Interviewer: The site on this regulator of ribonuclease activity B domain-containing protein, from Pseudomonadota, mixes an exposed strand edge, greasy patches and many acidic side chains. How does a 63-residue minibinder satisfy all of them?

Designer: In principle, it pairs backbone with backbone, covers the greasy surface and finds partners for the charges. Every structure here is a model, and every binding outcome a prediction drawn from it.

Interviewer: The target sequence is MIKNFPNDDDGDVLKGLQEKGVDLNQPRKIEYYCYAENESVAFKIAAKIEDLGYQCDVFHDENASSIDKVYSVYCAQIMVPAYDDIIRTQSELNSALSNFNTKCDGWGTLVE

The starting binder, our first baseline, is HWFRGMKIDLPLEDAFDIIRRSEPDDVLWIFVSGFTESEVAELRRRLEAAYPEAEIHILQRPN

Co-folded model of the target and the binder:
């Protein structure tokens, strides 16, 4: 079923997925991203978000040139990627992240 | 390959560093704010140089 999406960042990503032939009515692993200022904060974030039922990983890009040793936290869950649920999930994550000086800044999914 | 949307609220140099763990053939949707047209062009050039097989979409938001 072809869906219409709002004309915003998340709507654009969903529209792109649909154009690639992804069935947006099926559950799939959706990965949400945020930054942490250091390793200790990254693992505290990961632990808190895992308590919400996500599977989290911490990634460090040693090749980053302008933000030395930046840490990324990737938090994933299986969900149907409906627009309203994507928005709600980001809001829930941002509430959990409110004390860590960071926010959800994107999401993605594996496509083949 | 991954299909990723990333919202960037940082200067160009920091924005490029944010886009990490990308695979050579990923699809990247990058949403920036406050960039000049020249800065968007430079970001695209750097991303295409780093990920020459990636499908890159850069969209500028007004604030």
């Amino acid at each position: 079923m072809i869906k219409n999406f709002p004309n915003d960042d998340d709507g654009d990503v969903l529209k792109g997925l649909q154009e690639k032939g992804v069935d947006l009515n099926q559950p799939r692993k959706i990965e949400y991203y945020c930054y942490a200022e250091n390793e200790s904060v990254a693992f505290k974030i990961a632990a808190k978000i895992e308590d919400l039922g996500y599977q989290c990983d911490v990634f460090h890009d040693e090749n980053a040139s302008s933000i030395d040793k930046v840490y990324s936290v990737y938090c994933a869950q299986i969900m149907v990627p409906a627009y309203d649920d994507i928005i709600r999930t980001q809001s829930e994550l941002n509430s959990a992240l409110s004390n860590f000086n960071t926010k959800c800044d994107g999401w993605g999914t594996l496509v083949e | 390959h991954w299909f990723r949307g990333m919202k960037i609220d940082l200067p160009l140099e920091d924005a490029f560093d944010i886009i990490r763990r990308s695979e050579p053939d990923d699809v990247l949707w990058i949403f920036v704010s406050g960039f000049t047209e020249s800065e968007v062009a430079e970001l695209r050039r750097r991303l295409e140089a780093a990920y020459p097989e990636a499908e890159i979409h850069i969209l500028q938001r007004p604030n």

How do they meet?

Designer: The binder's first strand pairs with the target's edge from D105 to V111. Its first helix lies by target Y35 and the loop around S65, and its other strands face the target helix running from D9 to K20.

Interviewer: All mutations are in the binder. For the first round, estimate the effect of D to E at position 14 with E to L at position 55.

Designer: They likely impair binding severely, and no reliable bound arrangement emerges. Binder D14 rests against target I67, and E55 forms a salt bridge with target K20. Glutamate keeps the charge at 14, but leucine cannot pair with a lysine, which may be the larger cost. The baseline stays.

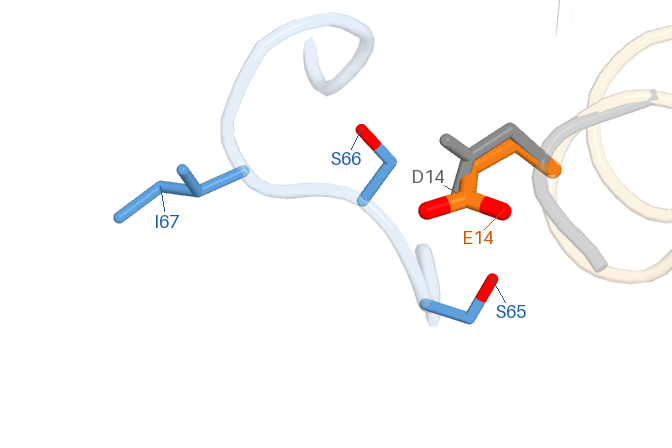
D to E at position 14 near target S65, S66 and I67, with the old side chain gray, the new one orange and target residues blue. The close-ups each come from a single predicted structure, whose polar contacts are dashed; the text counts only contacts that most of the models share.

Interviewer: Should I prioritize D to L at position 14, I to V at 18 and F to W at 31?

Designer: No, predicted binding falls. The binder shifts, so its L14 leaves target I67 for Y35, and its V18 reaches target Y33 and Y74. Binder W31 covers target D12 and V13 but misses D9, which phenylalanine reaches. Binder H1 also lets go of target V111, so frayed strand pairing may outweigh the new contacts.

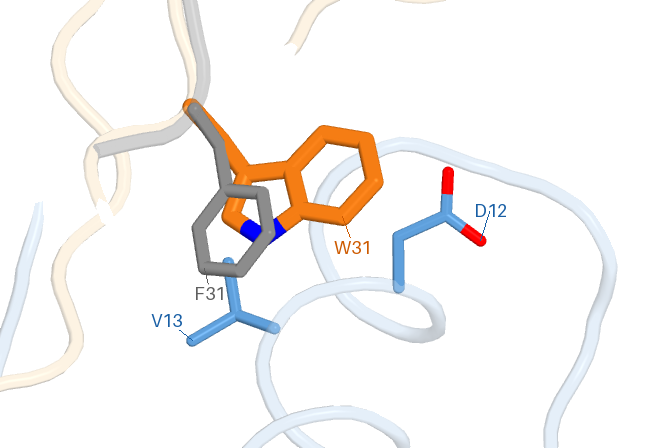
F to W at position 31 by target D12 and V13, with the old binder laid onto the new pose.

Interviewer: Would R to Y at position 4 with E to Y at 55 hurt the binder's grip?

Designer: Yes, it is predicted to weaken sharply, with no trustworthy placement. Binder R4 pairs with target E31 while lying against and hydrogen bonding to Y33. Tyrosines lack the charge to maintain either that salt bridge or the one from position 55 to target K20.

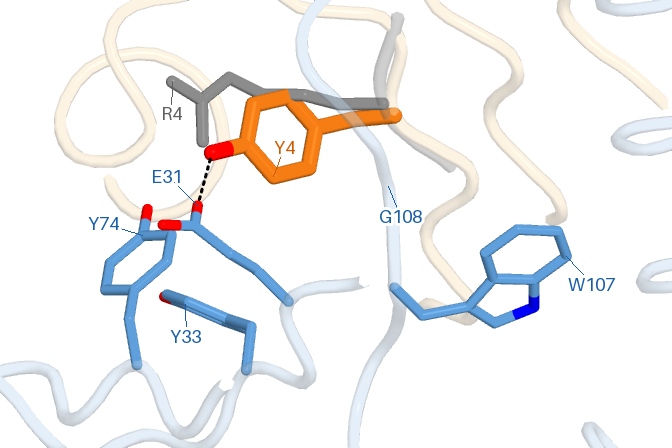
R to Y at position 4 near target E31, Y33 and W107.

Interviewer: True or false: K to Y at position 7, E to Y at 13 and I to M at 18 make a weaker binder.

Designer: True, much weaker in the prediction. Binder Y7 gives up lysine's links to target D10 and Q90, and its backbone partner changes from D105 to W107. Binder Y13 loses a hydrogen bond to target S66. Although M18 spreads across target Y33, Y35 and Y74, the shifted binder releases V111 and brings its D17 near the like charge of target D61.

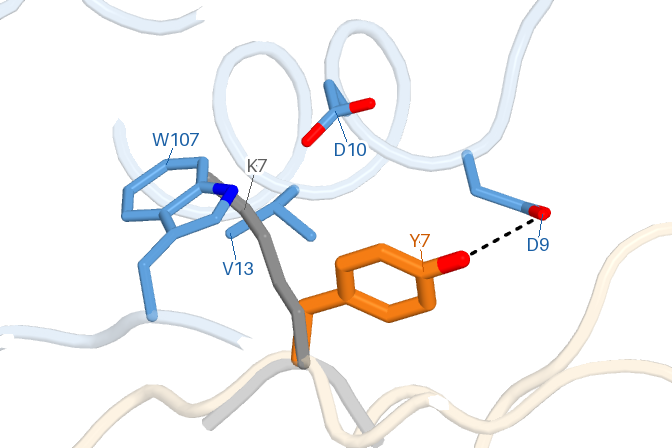
K to Y at position 7 among target D9, D10, V13 and W107, with the old binder laid onto the new pose.

Interviewer: Verdict on F to Y at position 3 with D to I at 17?

Designer: Predicted to be highly detrimental, with no dependable complex. Binder F3 nestles against target V13, G16, L17 and K20, where an added hydroxyl may be unwelcome. Binder D17 hydrogen bonds to target S65 and S66, which an isoleucine side chain cannot do. Either change could be responsible.

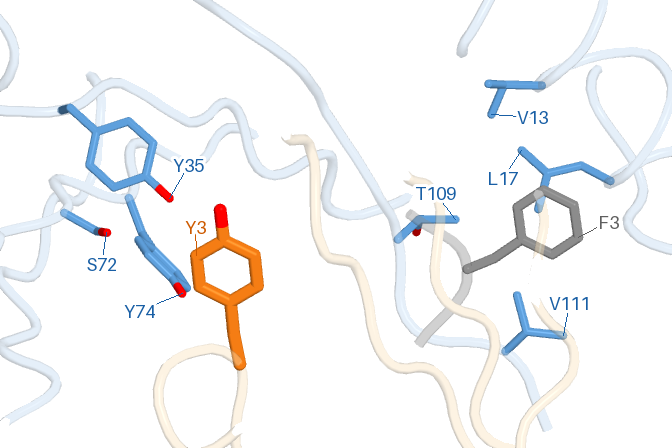
F to Y at position 3 near target V13, L17 and T109, with the variant laid onto the earlier pose.

Interviewer: Estimate the effect of R to Y at position 4 with L to Y at 59.

Designer: They likely impair binding greatly. Binder Y4 abandons target E31 and Y33 for L17, K20 and the backbone of T109, the place binder F3 normally holds. The strand seems to slip by a residue, perhaps because the arginine no longer fixes it. Binder L59 only grazes target D12, and Y59 finds no lasting partner.

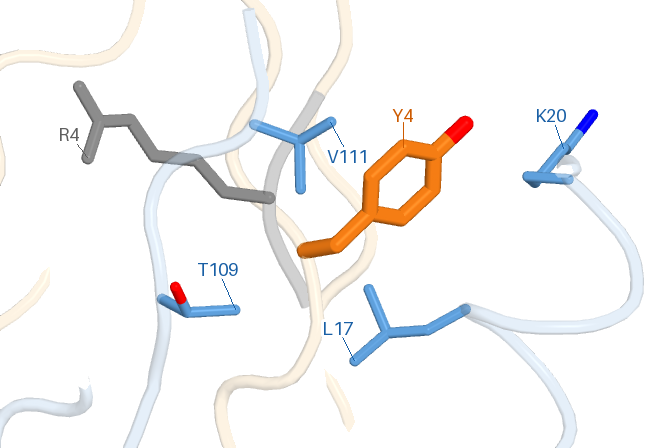
R to Y at position 4 by target L17, K20 and T109, with the old binder laid onto the new pose.

Interviewer: Should I prioritize R to Q at position 4, K to Y at 7 and R to E at 21?

Designer: No, expected binding drops steeply, and the binder docks differently. Its Q4 bonds to target K20 instead of E31, its Y7 moves to target L110, and its E21 loses the arginine's contact with target F59. Stripping this much positive charge plausibly suits an acidic target poorly.

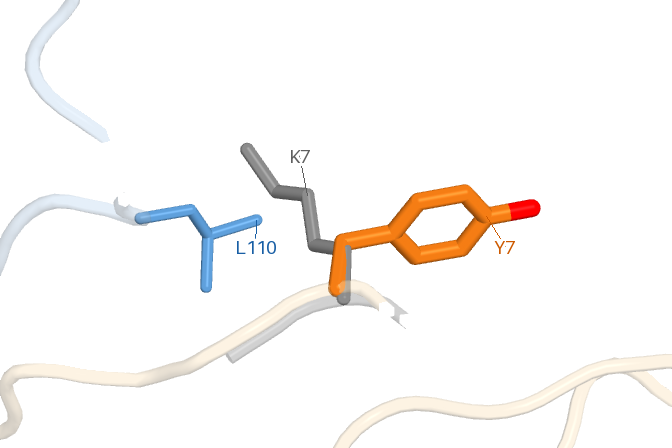
K to Y at position 7 beside target L110, with the old binder laid onto the new pose.

Interviewer: Would H to M at position 1, F to V at 3 and F to P at 31 hurt the grip?

Designer: Yes, the model has it weakening. Binder M1 and V3 keep their backbone bonds to target V111 and T109, but valine no longer reaches target V13, G16 or K20. Binder P31 retains target D9 while losing D12 and V13. Thinner coverage of that helix is a likely cause, and proline also suits a strand badly.

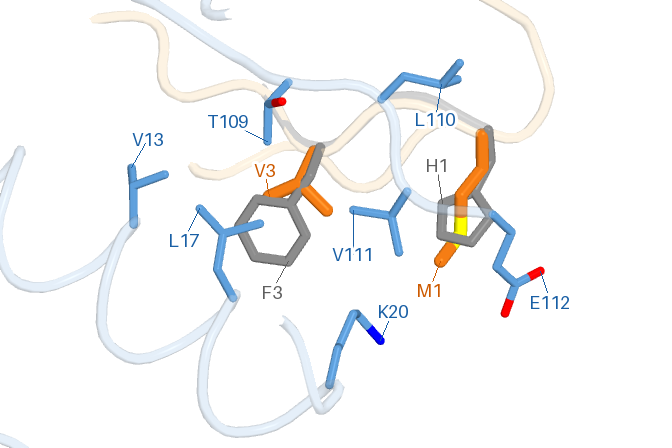
F to V at position 3 and H to M at 1 near target L17, K20, T109 and V111.

Interviewer: True or false: D to Y at position 17 with I to D at 19 makes a weaker binder.

Designer: True, predicted binding is far weaker and the placement is uncertain. A bulky ring replaces the aspartate that bonds to target S65 and S66. Binder I19 hardly meets target Y35, so a charge there may instead disturb the binder's own fold.

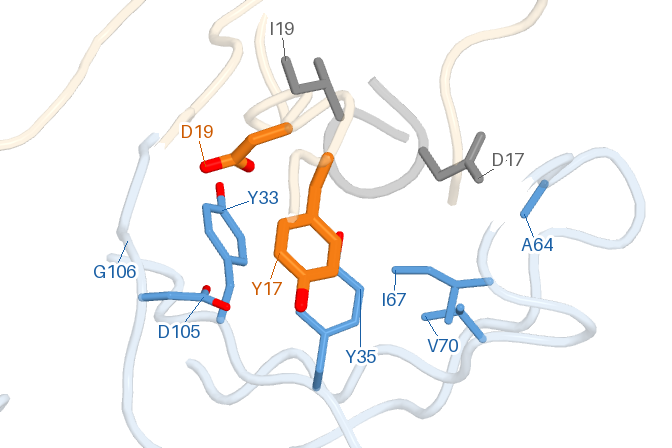
D to Y at position 17 and I to D at 19 near target Y35, A64 and I67, with the variant laid onto the earlier pose.

Interviewer: Verdict on F to N at position 3 with R to M at 4?

Designer: Strongly detrimental, as modelled. Binder N3 leaves the patch around target L17 for V22, and M4 trades target E31 and Y33 for L110. The strand slides, with N3 now bonding to target V111 and binder G5 to T109. This suggests that the side chains decide where the backbone pairs.

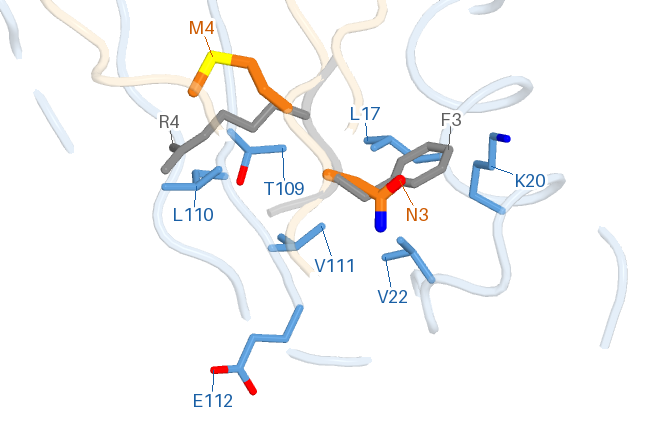
F to N at position 3 and R to M at 4 near target V22, L110 and V111, with the old binder laid onto the new pose.

Interviewer: Estimate the effect of K to F at position 7, D to P at 17 and R to S at 21.

Designer: They likely impair binding badly, leaving no credible docking. Phenylalanine cannot bridge to target D10, proline cannot reproduce the bonds to target S65 and S66 and may kink the helix, and serine is probably too short to reach target F59. Their effects cannot be separated.

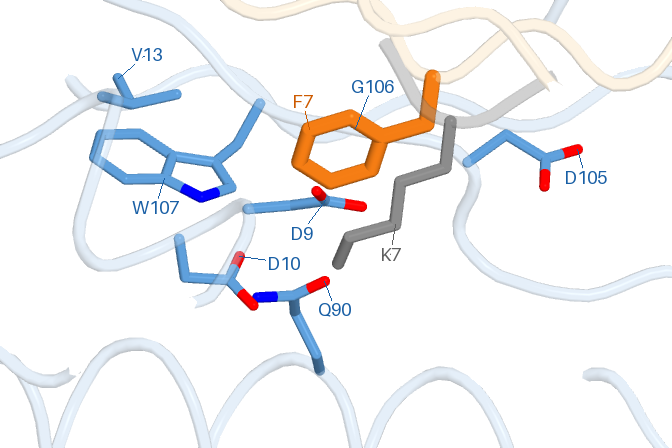
K to F at position 7 near target D9, D10, Q90 and D105.

Interviewer: Should I prioritize R to N at position 20 with Y to L at 51?

Designer: Yes, predicted binding rises, and this becomes the baseline. Binder R20 lies against and bonds to target Y35, whereas N20 just brushes D61, N63 and A64. Binder R21 now settles on target Y33 and Y35 and forms a salt bridge with D105, although binder I18 loses Y35. The shorter residue may make room for its neighbour. Position 51 has no regular target contact either way, but could act through the fold.

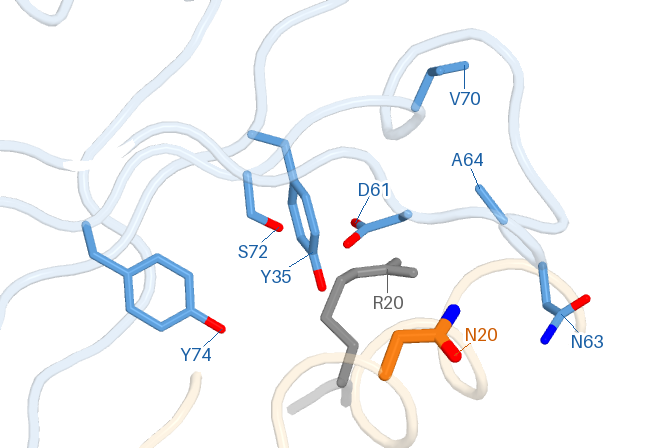
R to N at position 20 near target Y35, D61, N63 and A64.

Interviewer: Would H to W at position 1, D to L at 14 and R to H at 61 hurt the grip?

Designer: Yes, a large loss is predicted. Binder W1 still pairs with target V111, and L14 turns a glancing contact into a closer fit against target K69 and V70. But H61 replaces salt bridges to target D9 and D12 with a hydrogen bond to D9, and binder R21 loses Y33, Y35 and D105. The lost charge pairs are the likeliest explanation.

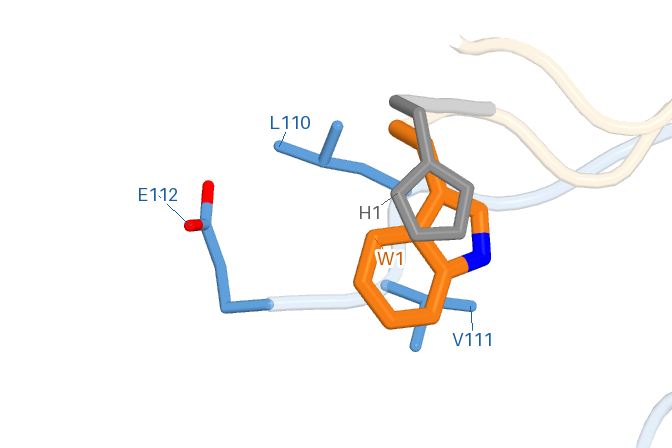
H to W at position 1 beside target L110, V111 and E112.

Interviewer: True or false: F to E at position 16 with L to I at 59 makes a weaker binder.

Designer: False, it is predicted to be stronger, and both mutations join the baseline. Binder E16 skims target N63, where phenylalanine has no stable contact, and I59 grazes target D12 just as leucine does. Elsewhere, binder D14 gains a salt bridge to target K69 and F3 reaches V111, while binder K7 loses its bridge to D10. The mutated residues' own contacts explain little, so the benefit may be indirect.

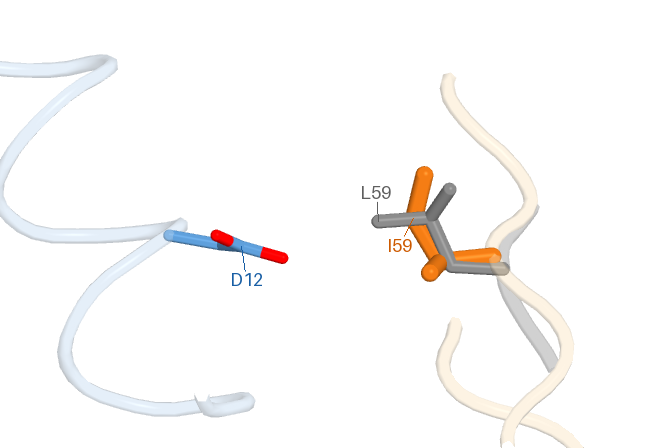
L to I at position 59 beside target D12.

Interviewer: Verdict on H to I at position 1, F to L at 3 and D to W at 17?

Designer: Very detrimental in the prediction, with no convincing bound structure. Positions 1 and 3 could in principle keep their backbone bonds to target V111 and T109. Binder D17, however, now bonds to target S65 and pairs with K69, and a large neutral tryptophan is a poor substitute. That makes it a suspect, though it is not isolated.

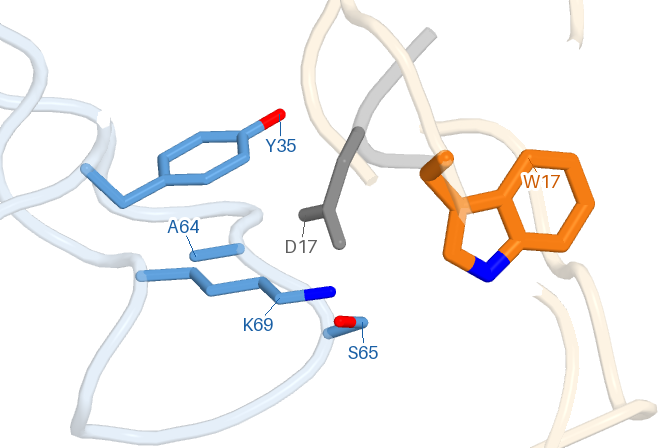
D to W at position 17 near target A64, S65 and K69, with the variant laid onto the earlier pose.

Interviewer: Estimate the effect of R to E at position 21 with E to W at 55.

Designer: They likely impair binding heavily, and the model cannot place the binder with confidence. Binder R21 lies across target Y33 and Y35 and pairs with D105, so glutamate would set acid against acid. Tryptophan also removes the negative partner for target K20.

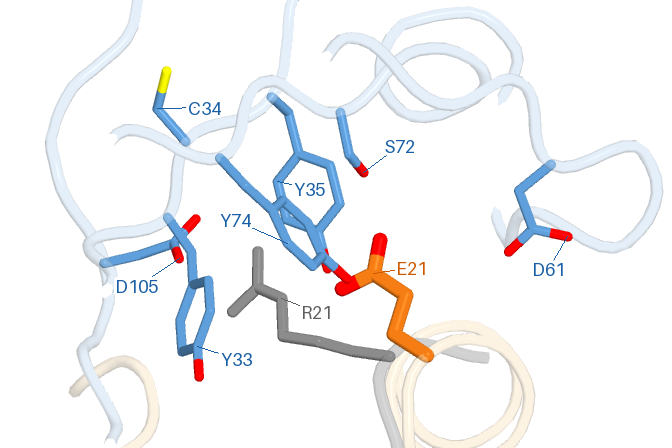
R to E at position 21 near target Y33, Y35 and D105, with the variant laid onto the earlier pose.

Interviewer: Should I prioritize F to I at position 3, W to Y at 29 and V to T at 32?

Designer: Yes, computed binding rises, making this the new baseline. Binder I3 keeps target L17, K20, V111 and the backbone bond to T109, but gives up V13 and G16. Binder Y29 covers those same residues, where tryptophan covers D12 and V13. The pair may share the helix surface more comfortably. Position 32 stays out of steady contact, and no mutation can take sole credit.

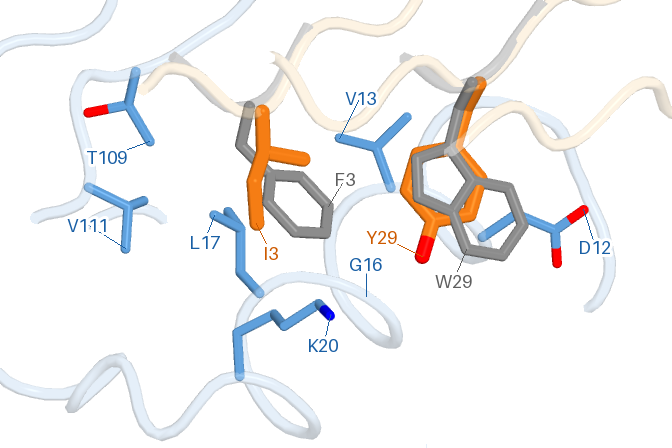
F to I at position 3 and W to Y at 29 against target V13, G16, L17 and K20.

Interviewer: Would D to P at position 9 with S to T at 33 hurt the grip?

Designer: Yes, it is expected to weaken greatly. Neither position holds the target before or after. Yet binder M6 leaves target Y33, K7 loses its salt bridge to target D9, and binder D17 eases away from K69. Proline may reshape the loop between the binder's first strand and helix.

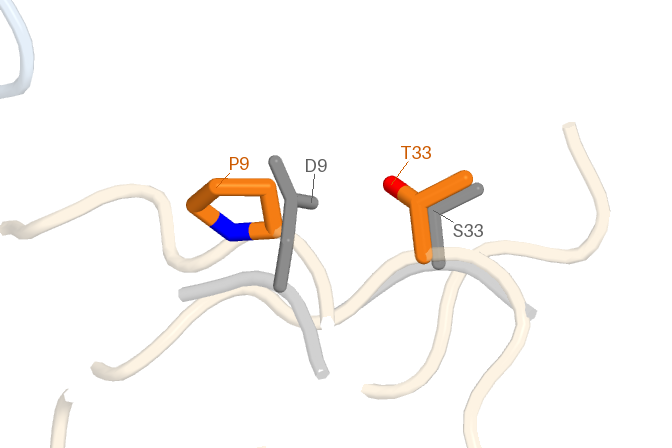
D to P at position 9 and S to T at 33, with no target residue close enough to draw.

Interviewer: True or false: D to P at position 9 with V to I at 40 makes a weaker binder.

Designer: True, far weaker by prediction, so the baseline stands. Again neither position has a lasting target contact, but binder D14 loses target S65 and K69, and binder D17 loses its bond to the S65 backbone. The proline shared with the previous round points to the loop, though it never appears alone.

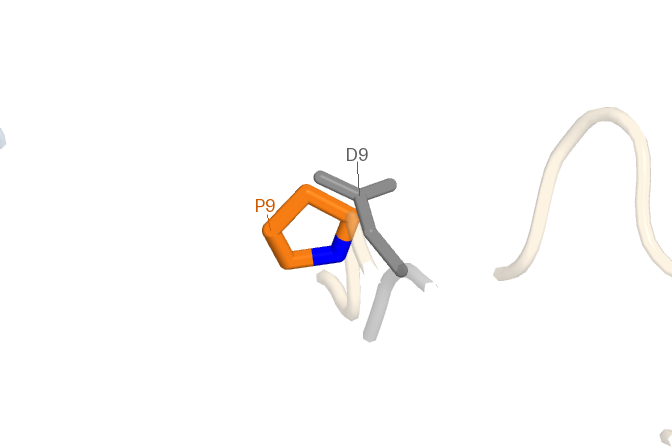
D to P at position 9, with no target residue close enough to draw.

Interviewer: Which design is best overall?

Designer: The one carrying I3, E16, N20, Y29, T32, L51 and I59. It is predicted to bind far better than the start, with a confidently modelled interface.

Its sequence is HWIRGMKIDLPLEDAEDIINRSEPDDVLYIFTSGFTESEVAELRRRLEAALPEAEIHIIQRPN

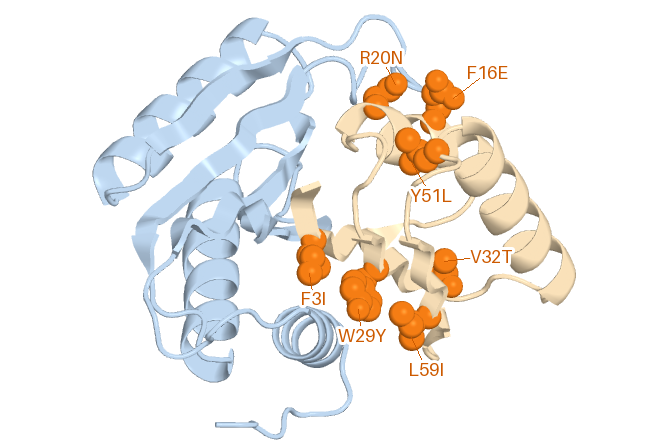
The whole final complex, with the target pale blue, the binder pale orange and side chains that differ from the start as orange spheres.

Interviewer: What does this target want from a binder?

Designer: The predictions favor a strand whose positions 1, 3, 5 and 7 pair with target V111, T109, W107 and D105, with binder W2 lying over target G108 to L110. They favor hydrophobic cover for the target helix, supplied by binder I3, Y29 and F31.

Around that, they favor matched charges. Binder R4 meets target E31, K7 and R61 meet the acids at target D9 and D12, and R21 meets D105 while resting on Y33 and Y35. Binder D14 and D17 serve target S65 and K69, and E55 serves K20. A small polar residue at binder position 20 fits beside target D61 and N63.

Since the mutations come in groups, each preference is an inference. The predictions argue against swapping those charges for greasy or aromatic side chains, reversing the charge at binder position 21, making position 3 polar, or putting proline at 9, 17 or 31.